The target is an HK97 gp10 family phage protein from Sinorhizobium.

Target sequence: MLKIKVNADEIVAALERDTKYLAEKEMRGVVAEAANIIRDDAVQNAVEVGYSAKGPHRMPSGRIYDRKGQIPQGIYAFVEANKGSIVSAKIAFDAAKAGGAWYALIVEFGSRFMPPVPFFMRALSEKQADALKAAQKRLSEAVGRMLK

Starting minibinder sequence: SVKLYFENGNPIVGIGIELDPEFMRRVEKLLERFDDDYEEELKRLKEEYGDEVDDWEVFDDKIDDYEEPFRELLASV

Here is the predicted structure of the unmutated complex.
Amino acid sequence: MLKIKVNADEIVAALERDTKYLAEKEMRGVVAEAANIIRDDAVQNAVEVGYSAKGPHRMPSGRIYDRKGQIPQGIYAFVEANKGSIVSAKIAFDAAKAGGAWYALIVEFGSRFMPPVPFFMRALSEKQADALKAAQKRLSEAVGRMLK
Amino acid sequence: SVKLYFENGNPIVGIGIELDPEFMRRVEKLLERFDDDYEEELKRLKEEYGDEVDDWEVFDDKIDDYEEPFRELLASV
Repeated sequence: MLKIKVNADEIVAALERDTKYLAEKEMRGVVAEAANIIRDDAVQNAVEVGYSAKGPHRMPSGRIYDRKGQIPQGIYAFVEANKGSIVSAKIAFDAAKAGGAWYALIVEFGSRFMPPVPFFMRALSEKQADALKAAQKRLSEAVGRMLK
Repeated sequence: SVKLYFENGNPIVGIGIELDPEFMRRVEKLLERFDDDYEEELKRLKEEYGDEVDDWEVFDDKIDDYEEPFRELLASV
């Protein structure tokens, strides 16, 4: 009888470890889904802006200019390493993924000579409610799966 | 950013903007330098070549000159 208790404790500990891993995996999926809703809208907004590469042209100085890259290709989402009980995802811009479109900063924030077209921040305003709803729905579904 | 955390035992999902104030100061300073250089270059080219100089083409050319500073700034995040 006591040996059965010891074996049961080892089995329970293994199950608790597996349950924690699955809960963490599910929670990361929740934030990833919400972040991708916003990220996808930021990509669409960047496509609509149209400040990506236009091809070469000659300056009066004789210099040939050819703006690099495609802004939409640099917009990505990722899930950060968990910080205790906090699970989070971020949406970011990487100029290398965009083929060198570093000027996305100028498009987003503007300058004295160009009004801002905040394709990135606009996505938050447009999709915040949808992303939150999707995260809450997925969280409810994940909790239901884990309780079974 | 999108965060999931617990408050008083309840799961909470929050969505917010997290902007580093130091990064934003660096962006603003770099854009200000870009704008100053663009304005100077545009003025010089219009004095030399006249109305053939297109403001937008000079702007695009100056963008290329600032690729490395902006790329370095973006990599610091």

All structures and binding outcomes here are computed predictions, not measurements.

From what the model says, W56→V/D60→N/V77→Q in the binder likely enhances binding greatly over the start. The starting design cannot be placed reliably on the target, whereas this one can. Binder N60 lies against target Y65 and hydrogen-bonds to target R67, binder Q77 hydrogen-bonds to the backbone of target F93, and binder V56 makes no lasting contact. The new amides plausibly help fix the orientation, but no replacement can be credited separately. This design becomes the reference.

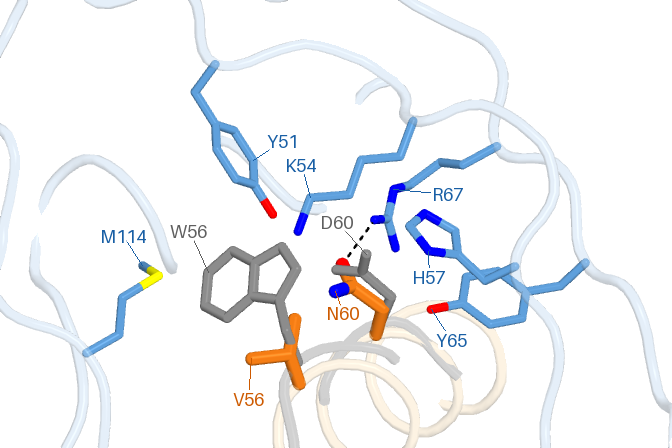
D60→N and W56→V near target Y51, Y65 and R67, with old side chains gray, new ones orange and target residues blue. Here and below, any dashes link polar atoms that lie close in one sampled model; some don't hold up in repeat predictions, and the text doesn't count them.

The R71→Q variant is thought to leave this binder less able to bind the target than the reference. Arginine, on the binder's second helix, rests against target G100, while the shorter glutamine only grazes target G100 and W102. The binder shifts and its E18 loses a salt bridge to target K3, so the cost may extend beyond the replaced residue.

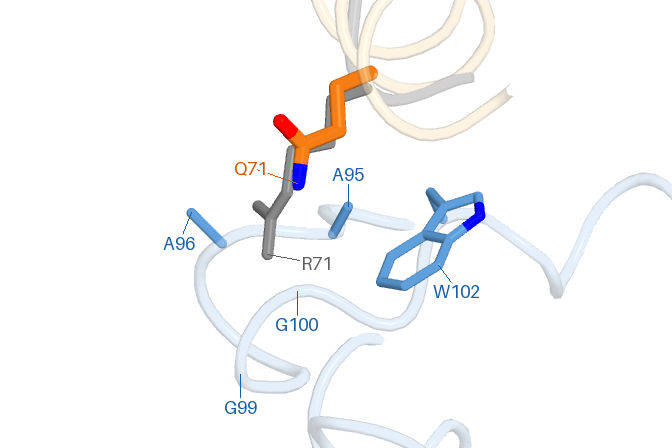
R71→Q beside target G100 and W102.

The complex formed by the target and the binder bearing F6→L/N60→W/F70→P is likely looser than with the reference. Binder L6 gains contact with target N7 and E10, and binder W60 meets target Y51, Y65 and Y103 but gives up the hydrogen bonds to R67. Where binder F70 covers target W102, L105 and I106, proline keeps only W102 and may also distort the second helix. The new contacts apparently do not repay these losses.

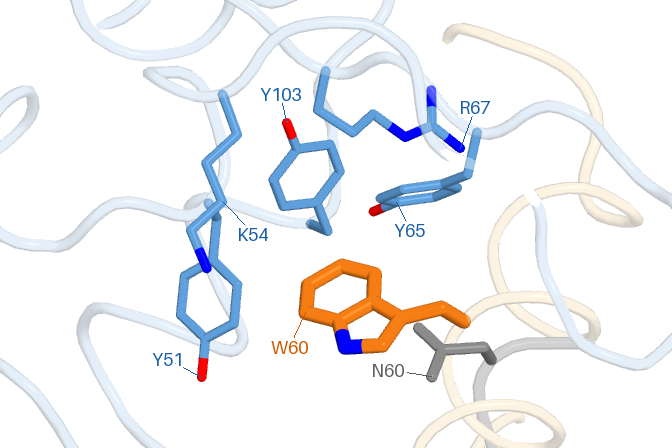
N60→W among target Y51, Y65, R67 and Y103.

The binder bearing V58→Q is predicted to underperform the reference by a wide margin. This second-helix valine has no persistent target partner, yet with glutamine the model finds no dependable complex. The contacts do not explain the result.

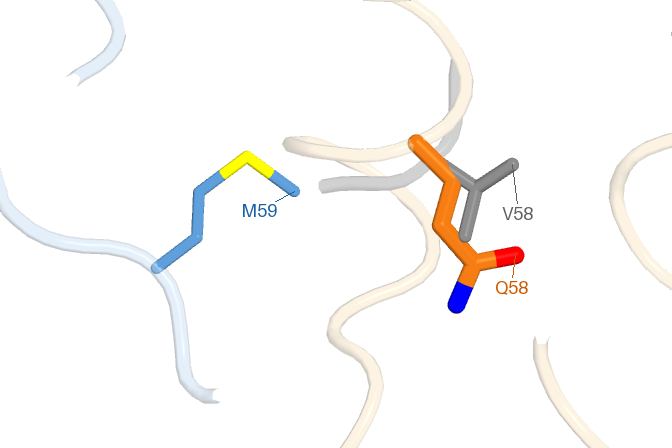
V58→Q with target M59.

According to the model, D61→W likely enhances binding. On the second helix, an aspartate's salt bridge to target R63 gives way to an indole that lies against target M59 and S61 and hydrogen-bonds to Y65. The binder shifts, bringing its E57 onto target M59 and its F6 onto target M27, while its V2 and K3 lose contacts. A broad ring with a hydrogen-bond donor seems to suit this patch better than a small charged group. The design becomes the reference.

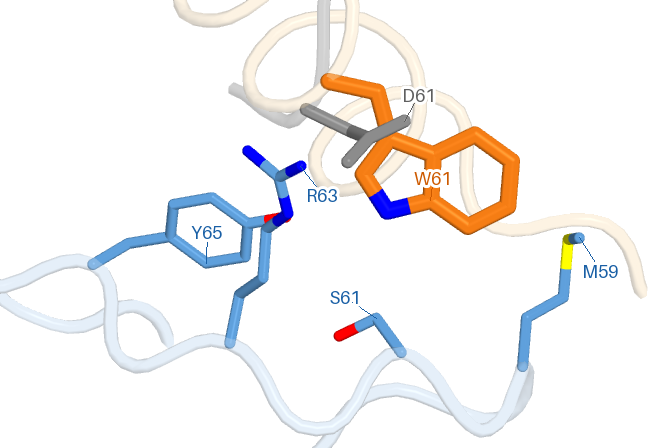
D61→W beside target M59, S61, R63 and Y65.

The I17→R/V53→A/Y66→W variant is expected to be far less able to bind than the reference, and its placement is uncertain. In the reference, the binder's strand residue I17 touches target L124, its loop residue V53 touches target M59, and its Y66 only brushes target W102. Putting a charge against leucine is a plausible liability, though the other replacements may contribute.

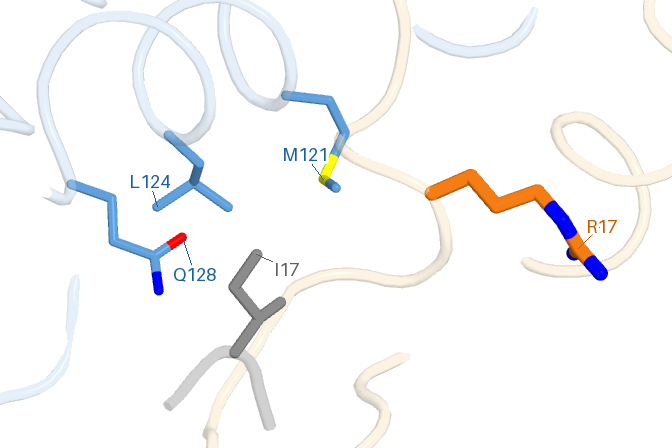
I17→R, laid onto the reference pose, near target M121, L124 and Q128.

With E39→D/D54→S/F70→D, the modelled complex is much looser than with the reference, and no reliable arrangement emerges. All three original residues engage the target: binder E39 forms a salt bridge with target R112, binder D54 hydrogen-bonds to target H57, and binder F70 covers target W102, L105 and I106. Shorter side chains may miss the polar partners, and aspartate is a poor chemical match for the nonpolar patch.

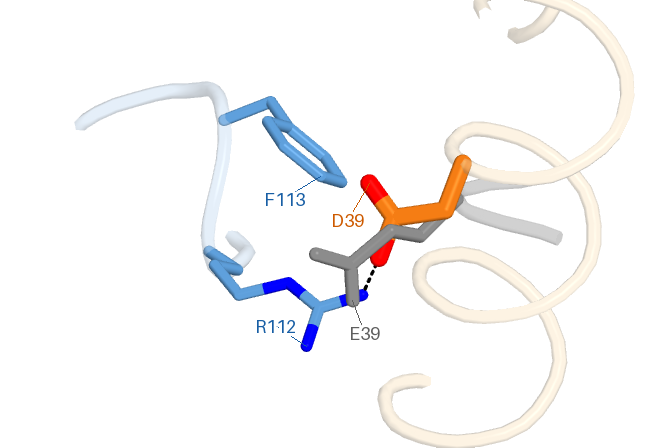
E39→D beside target R112 and F113.

The binder bearing E57→G/F59→W/Q77→Y falls far below the reference in the predictions, with no well-defined position on the target. In the reference, binder E57 contacts target M59 and S61, binder F59 sits against target Y51 and M114, and binder Q77 bonds to the backbone of target F93. Glycine may loosen the second helix and the larger rings may not fit, but these effects cannot be separated.

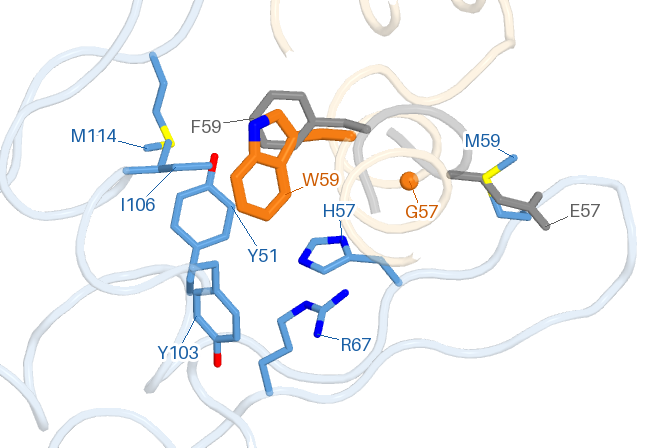
F59→W and E57→G near target Y51, M59 and M114.

From what the model says, D35→E likely diminishes binding severely, leaving no credible complex. On the binder's first helix, D35 nestles against the target loop of S111, R112 and F113, hydrogen-bonding to S111 and the backbone of R112. Glutamate keeps the charge and adds just one methylene, which suggests that the loop needs the carboxylate at a precise distance.

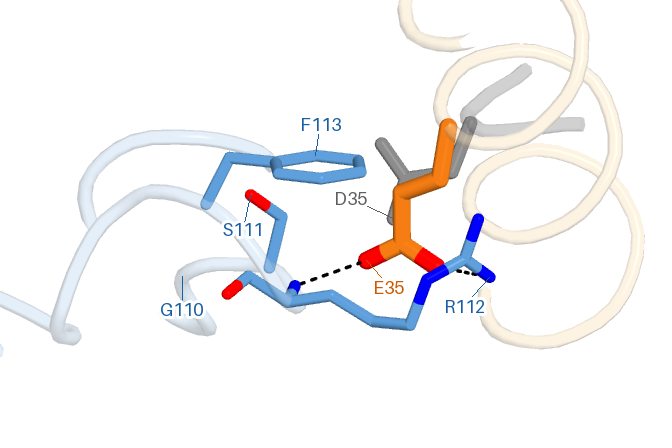
D35→E at the target loop from G110 to F113.

The D35→Q/D36→E/R71→I variant is thought to leave the binder much less able to bind, and the model cannot settle where it sits. The replacements alter binder D35 at target S111, binder D36 at its salt bridge with target R112, and binder R71 against target W102. Positions 35 and 71 each fare worse when replaced alone, so this design says little about position 36.

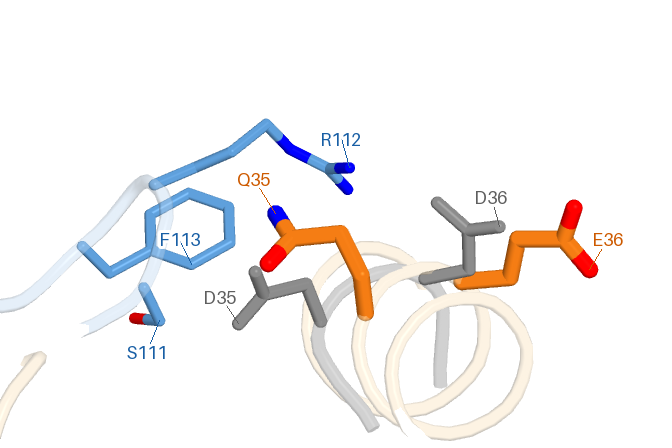
D35→Q and D36→E, laid onto the reference pose, beside target S111, R112 and F113.

The complex with the binder bearing E32→R is likely looser than with the reference. Either side chain at this first-helix position only skims target R112. The binder nevertheless moves, gaining contacts through its V2 but losing others, including the salt bridge from its D64 to target R63. Repulsion between the arginines is one possible cause.

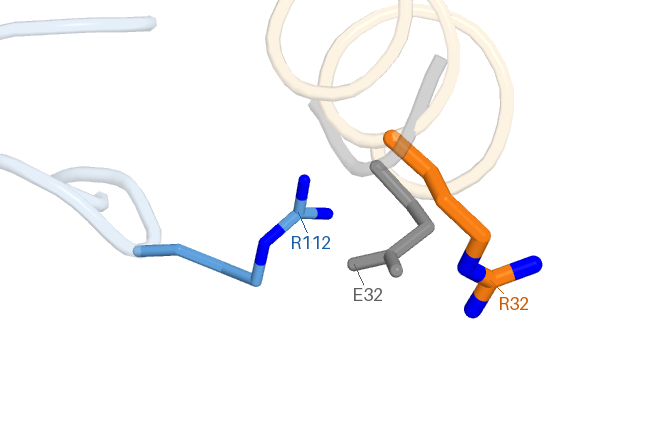
E32→R near target R112.

The binder bearing L4→V/I15→P/N60→Q is predicted to underperform the reference. Binder position 4 still touches target V31 but loses its backbone pairing with target V87. Proline, generally a poor strand residue, gives up the contact of binder I15 with target L132. Binder Q60 stays against target Y65 and hydrogen-bonds to target R67 instead of Y51. Any of these changes could contribute.

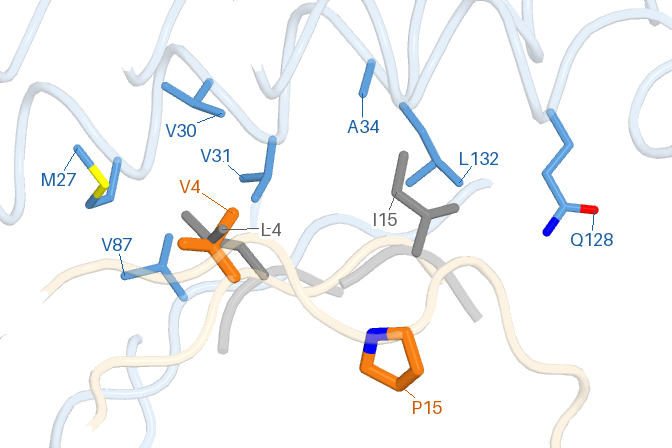
L4→V and I15→P with target V31, V87 and L132.

The model indicates that F34→V likely diminishes binding. Phenylalanine reaches from the binder's first helix to target I106, whereas valine finds no regular partner. The binder also shifts, and its D35 no longer presses against target S111. Nonpolar character alone seems insufficient here without the ring's reach.

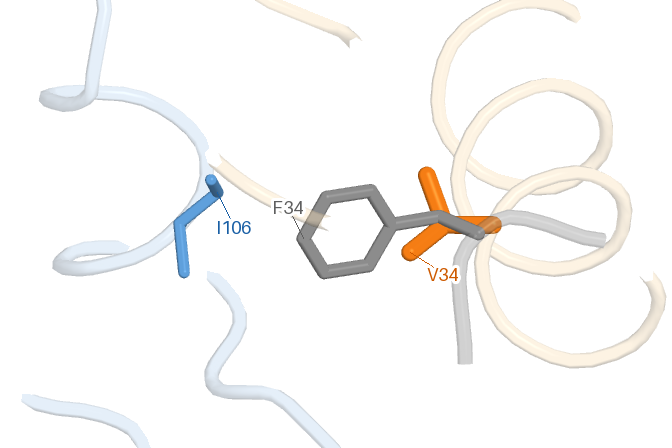
F34→V beside target I106.

The I63→L variant is thought to leave this binder better able to bind the target. On the second helix, leucine keeps isoleucine's contacts with target R67, W102 and I106, but drops Y51 and a backbone hydrogen bond to W102. The gain may arise elsewhere as the binder repositions: its G16 pairs backbones with target K5, its I15 meets target V6, and its I17 meets target L2. This strand pairing apparently outweighs contacts lost by binder L4, F6 and D64. The design becomes the reference.

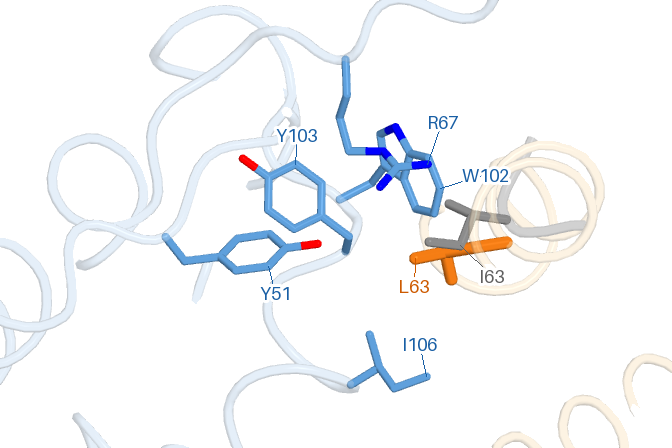
I63→L among target Y51, R67, W102 and I106.

The complex formed with the binder bearing V27→M is likely far looser than with the reference. Both side chains reach target F109 from the first helix, but with methionine the binder moves. Its G16 loses the pairing with target K5, its I15 leaves target V6, and its I17 swaps target L2 for M121 and L124. The longer side chain may push the binder out of the position that strand pairing needs.

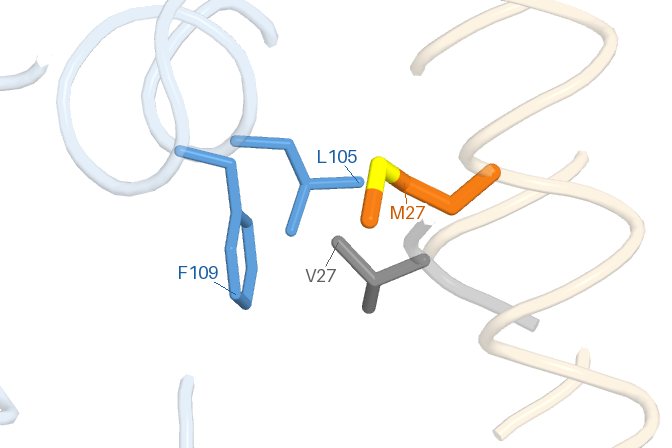
V27→M beside target L105 and F109.

The binder bearing M24→Q/F59→T/N60→M greatly underperforms the reference in the model, which cannot place it with confidence. Binder M24 on target F109 and binder F59 on target F113 and M114 both become polar, while methionine cannot reproduce the side-chain hydrogen bond from binder N60 to target R67. Each replacement plausibly mismatches its surroundings.

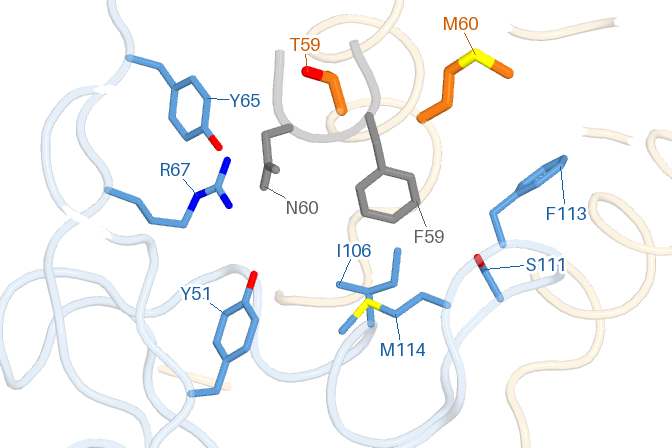
N60→M and F59→T, laid onto the reference pose, near target Y65, R67, F113 and M114.

From what the model says, L63→Y likely diminishes binding sharply, and no trustworthy arrangement remains. Binder L63 fits among target R67, W102 and I106. Since even leucine and isoleucine fare differently here, the site seems sensitive to shape, and a large ring with a hydroxyl may be more than it can hold.

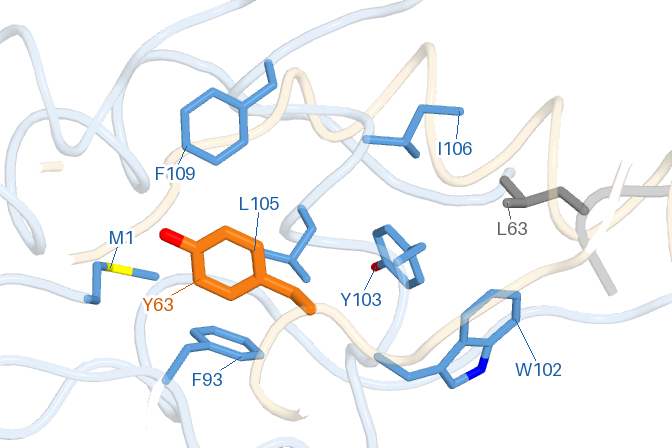
L63→Y, laid onto the reference pose, near target W102, Y103 and I106.

The G14→S/L63→I/E67→D variant is expected to be far less able to bind than the reference, with its position unresolved. Binder G14 lightly touches target K5, V6, N7 and E10, where serine might crowd the strand, and aspartate may fall short of the contact binder E67 makes with target W102. Isoleucine at binder position 63 supports a defined complex in earlier designs, so that reversal alone probably does not explain the drop.

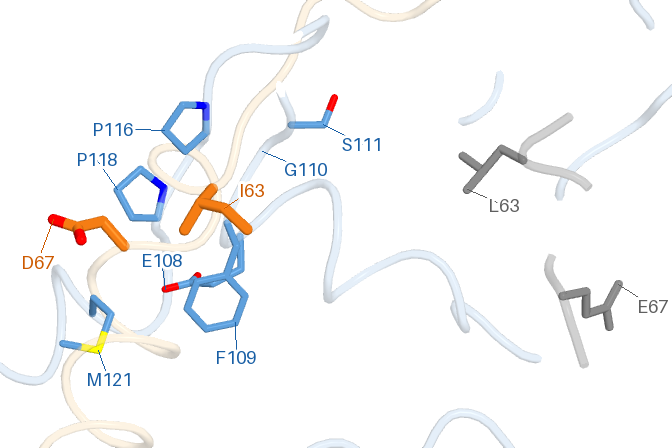
E67→D and L63→I, laid onto the reference pose, with target F109, S111 and M121.

The complex with the binder bearing I17→H/E32→R/Q77→N is likely much looser than with the reference. Binder I17 lies among target L2, I4, Q128 and L132, whereas histidine meets only target L124. Binder R32 loses the glancing contact with target R112, and the shorter N77 loses target K90, A92 and F93. The binder shifts, and its backbone pairing with target K3 and K5 disappears, which may account for much of the loss.

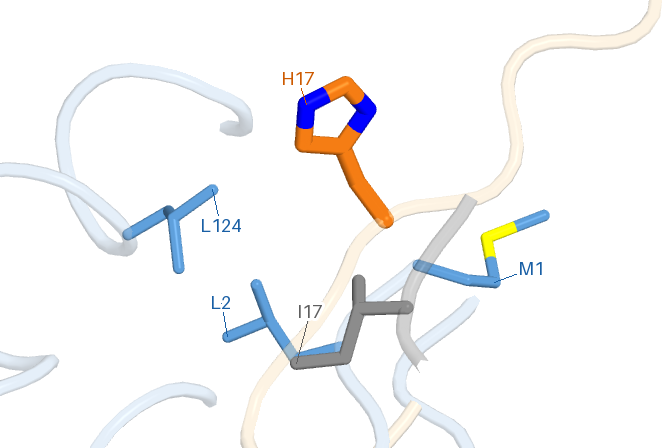
I17→H near target M1, L2 and L124, with the old binder laid onto the new pose.

The best design overall carries W56→V/D60→N/D61→W/I63→L/V77→Q. It is predicted to bind far better than the start, with a confidently modelled interface.

Final sequence: SVKLYFENGNPIVGIGIELDPEFMRRVEKLLERFDDDYEEELKRLKEEYGDEVDDVEVFNWKLDDYEEPFRELLASQ

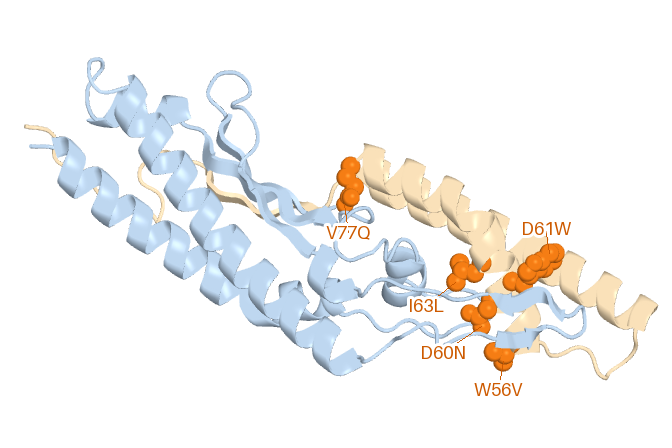
The final complex, with the target pale blue, the binder pale orange and the side chains that differ from the start as orange spheres.

The predictions favor a binder that pairs a strand with the target's N-terminal strand. Binder G16, E18 and D20 bond backbone to backbone with target K5, K3 and M1, while nonpolar I15, I17 and L19 on the binder cover target L2, I4, V6 and their neighbors. Designs with proline at binder position 15, or arginine or histidine at 17, fare worse, although each carries other replacements too.

Across target W102, L105, I106 and F109, the predictions favor nonpolar side chains of well-matched size. On the binder these are leucine at 63, compact valine at 27 and phenylalanine at 34, supported by M24, L31, F70 and L74. Extra bulk at 27 or 63 and a short side chain at 34 are best avoided.

Around this core, the favored chemistry mixes polar and aromatic groups. The target loop from S111 to M114 takes binder D35, for which even glutamate is a poor substitute, along with acidic residues at 36 and 39 and phenylalanine at 59. The target patch from M59 to R67 takes binder N60, W61 and D64, and binder Q77 reaches the backbone of target F93. The predictions also favor keeping binder E32, V58 and R71: their direct contacts are modest or absent, yet the single replacement tried at each weakens modelled binding.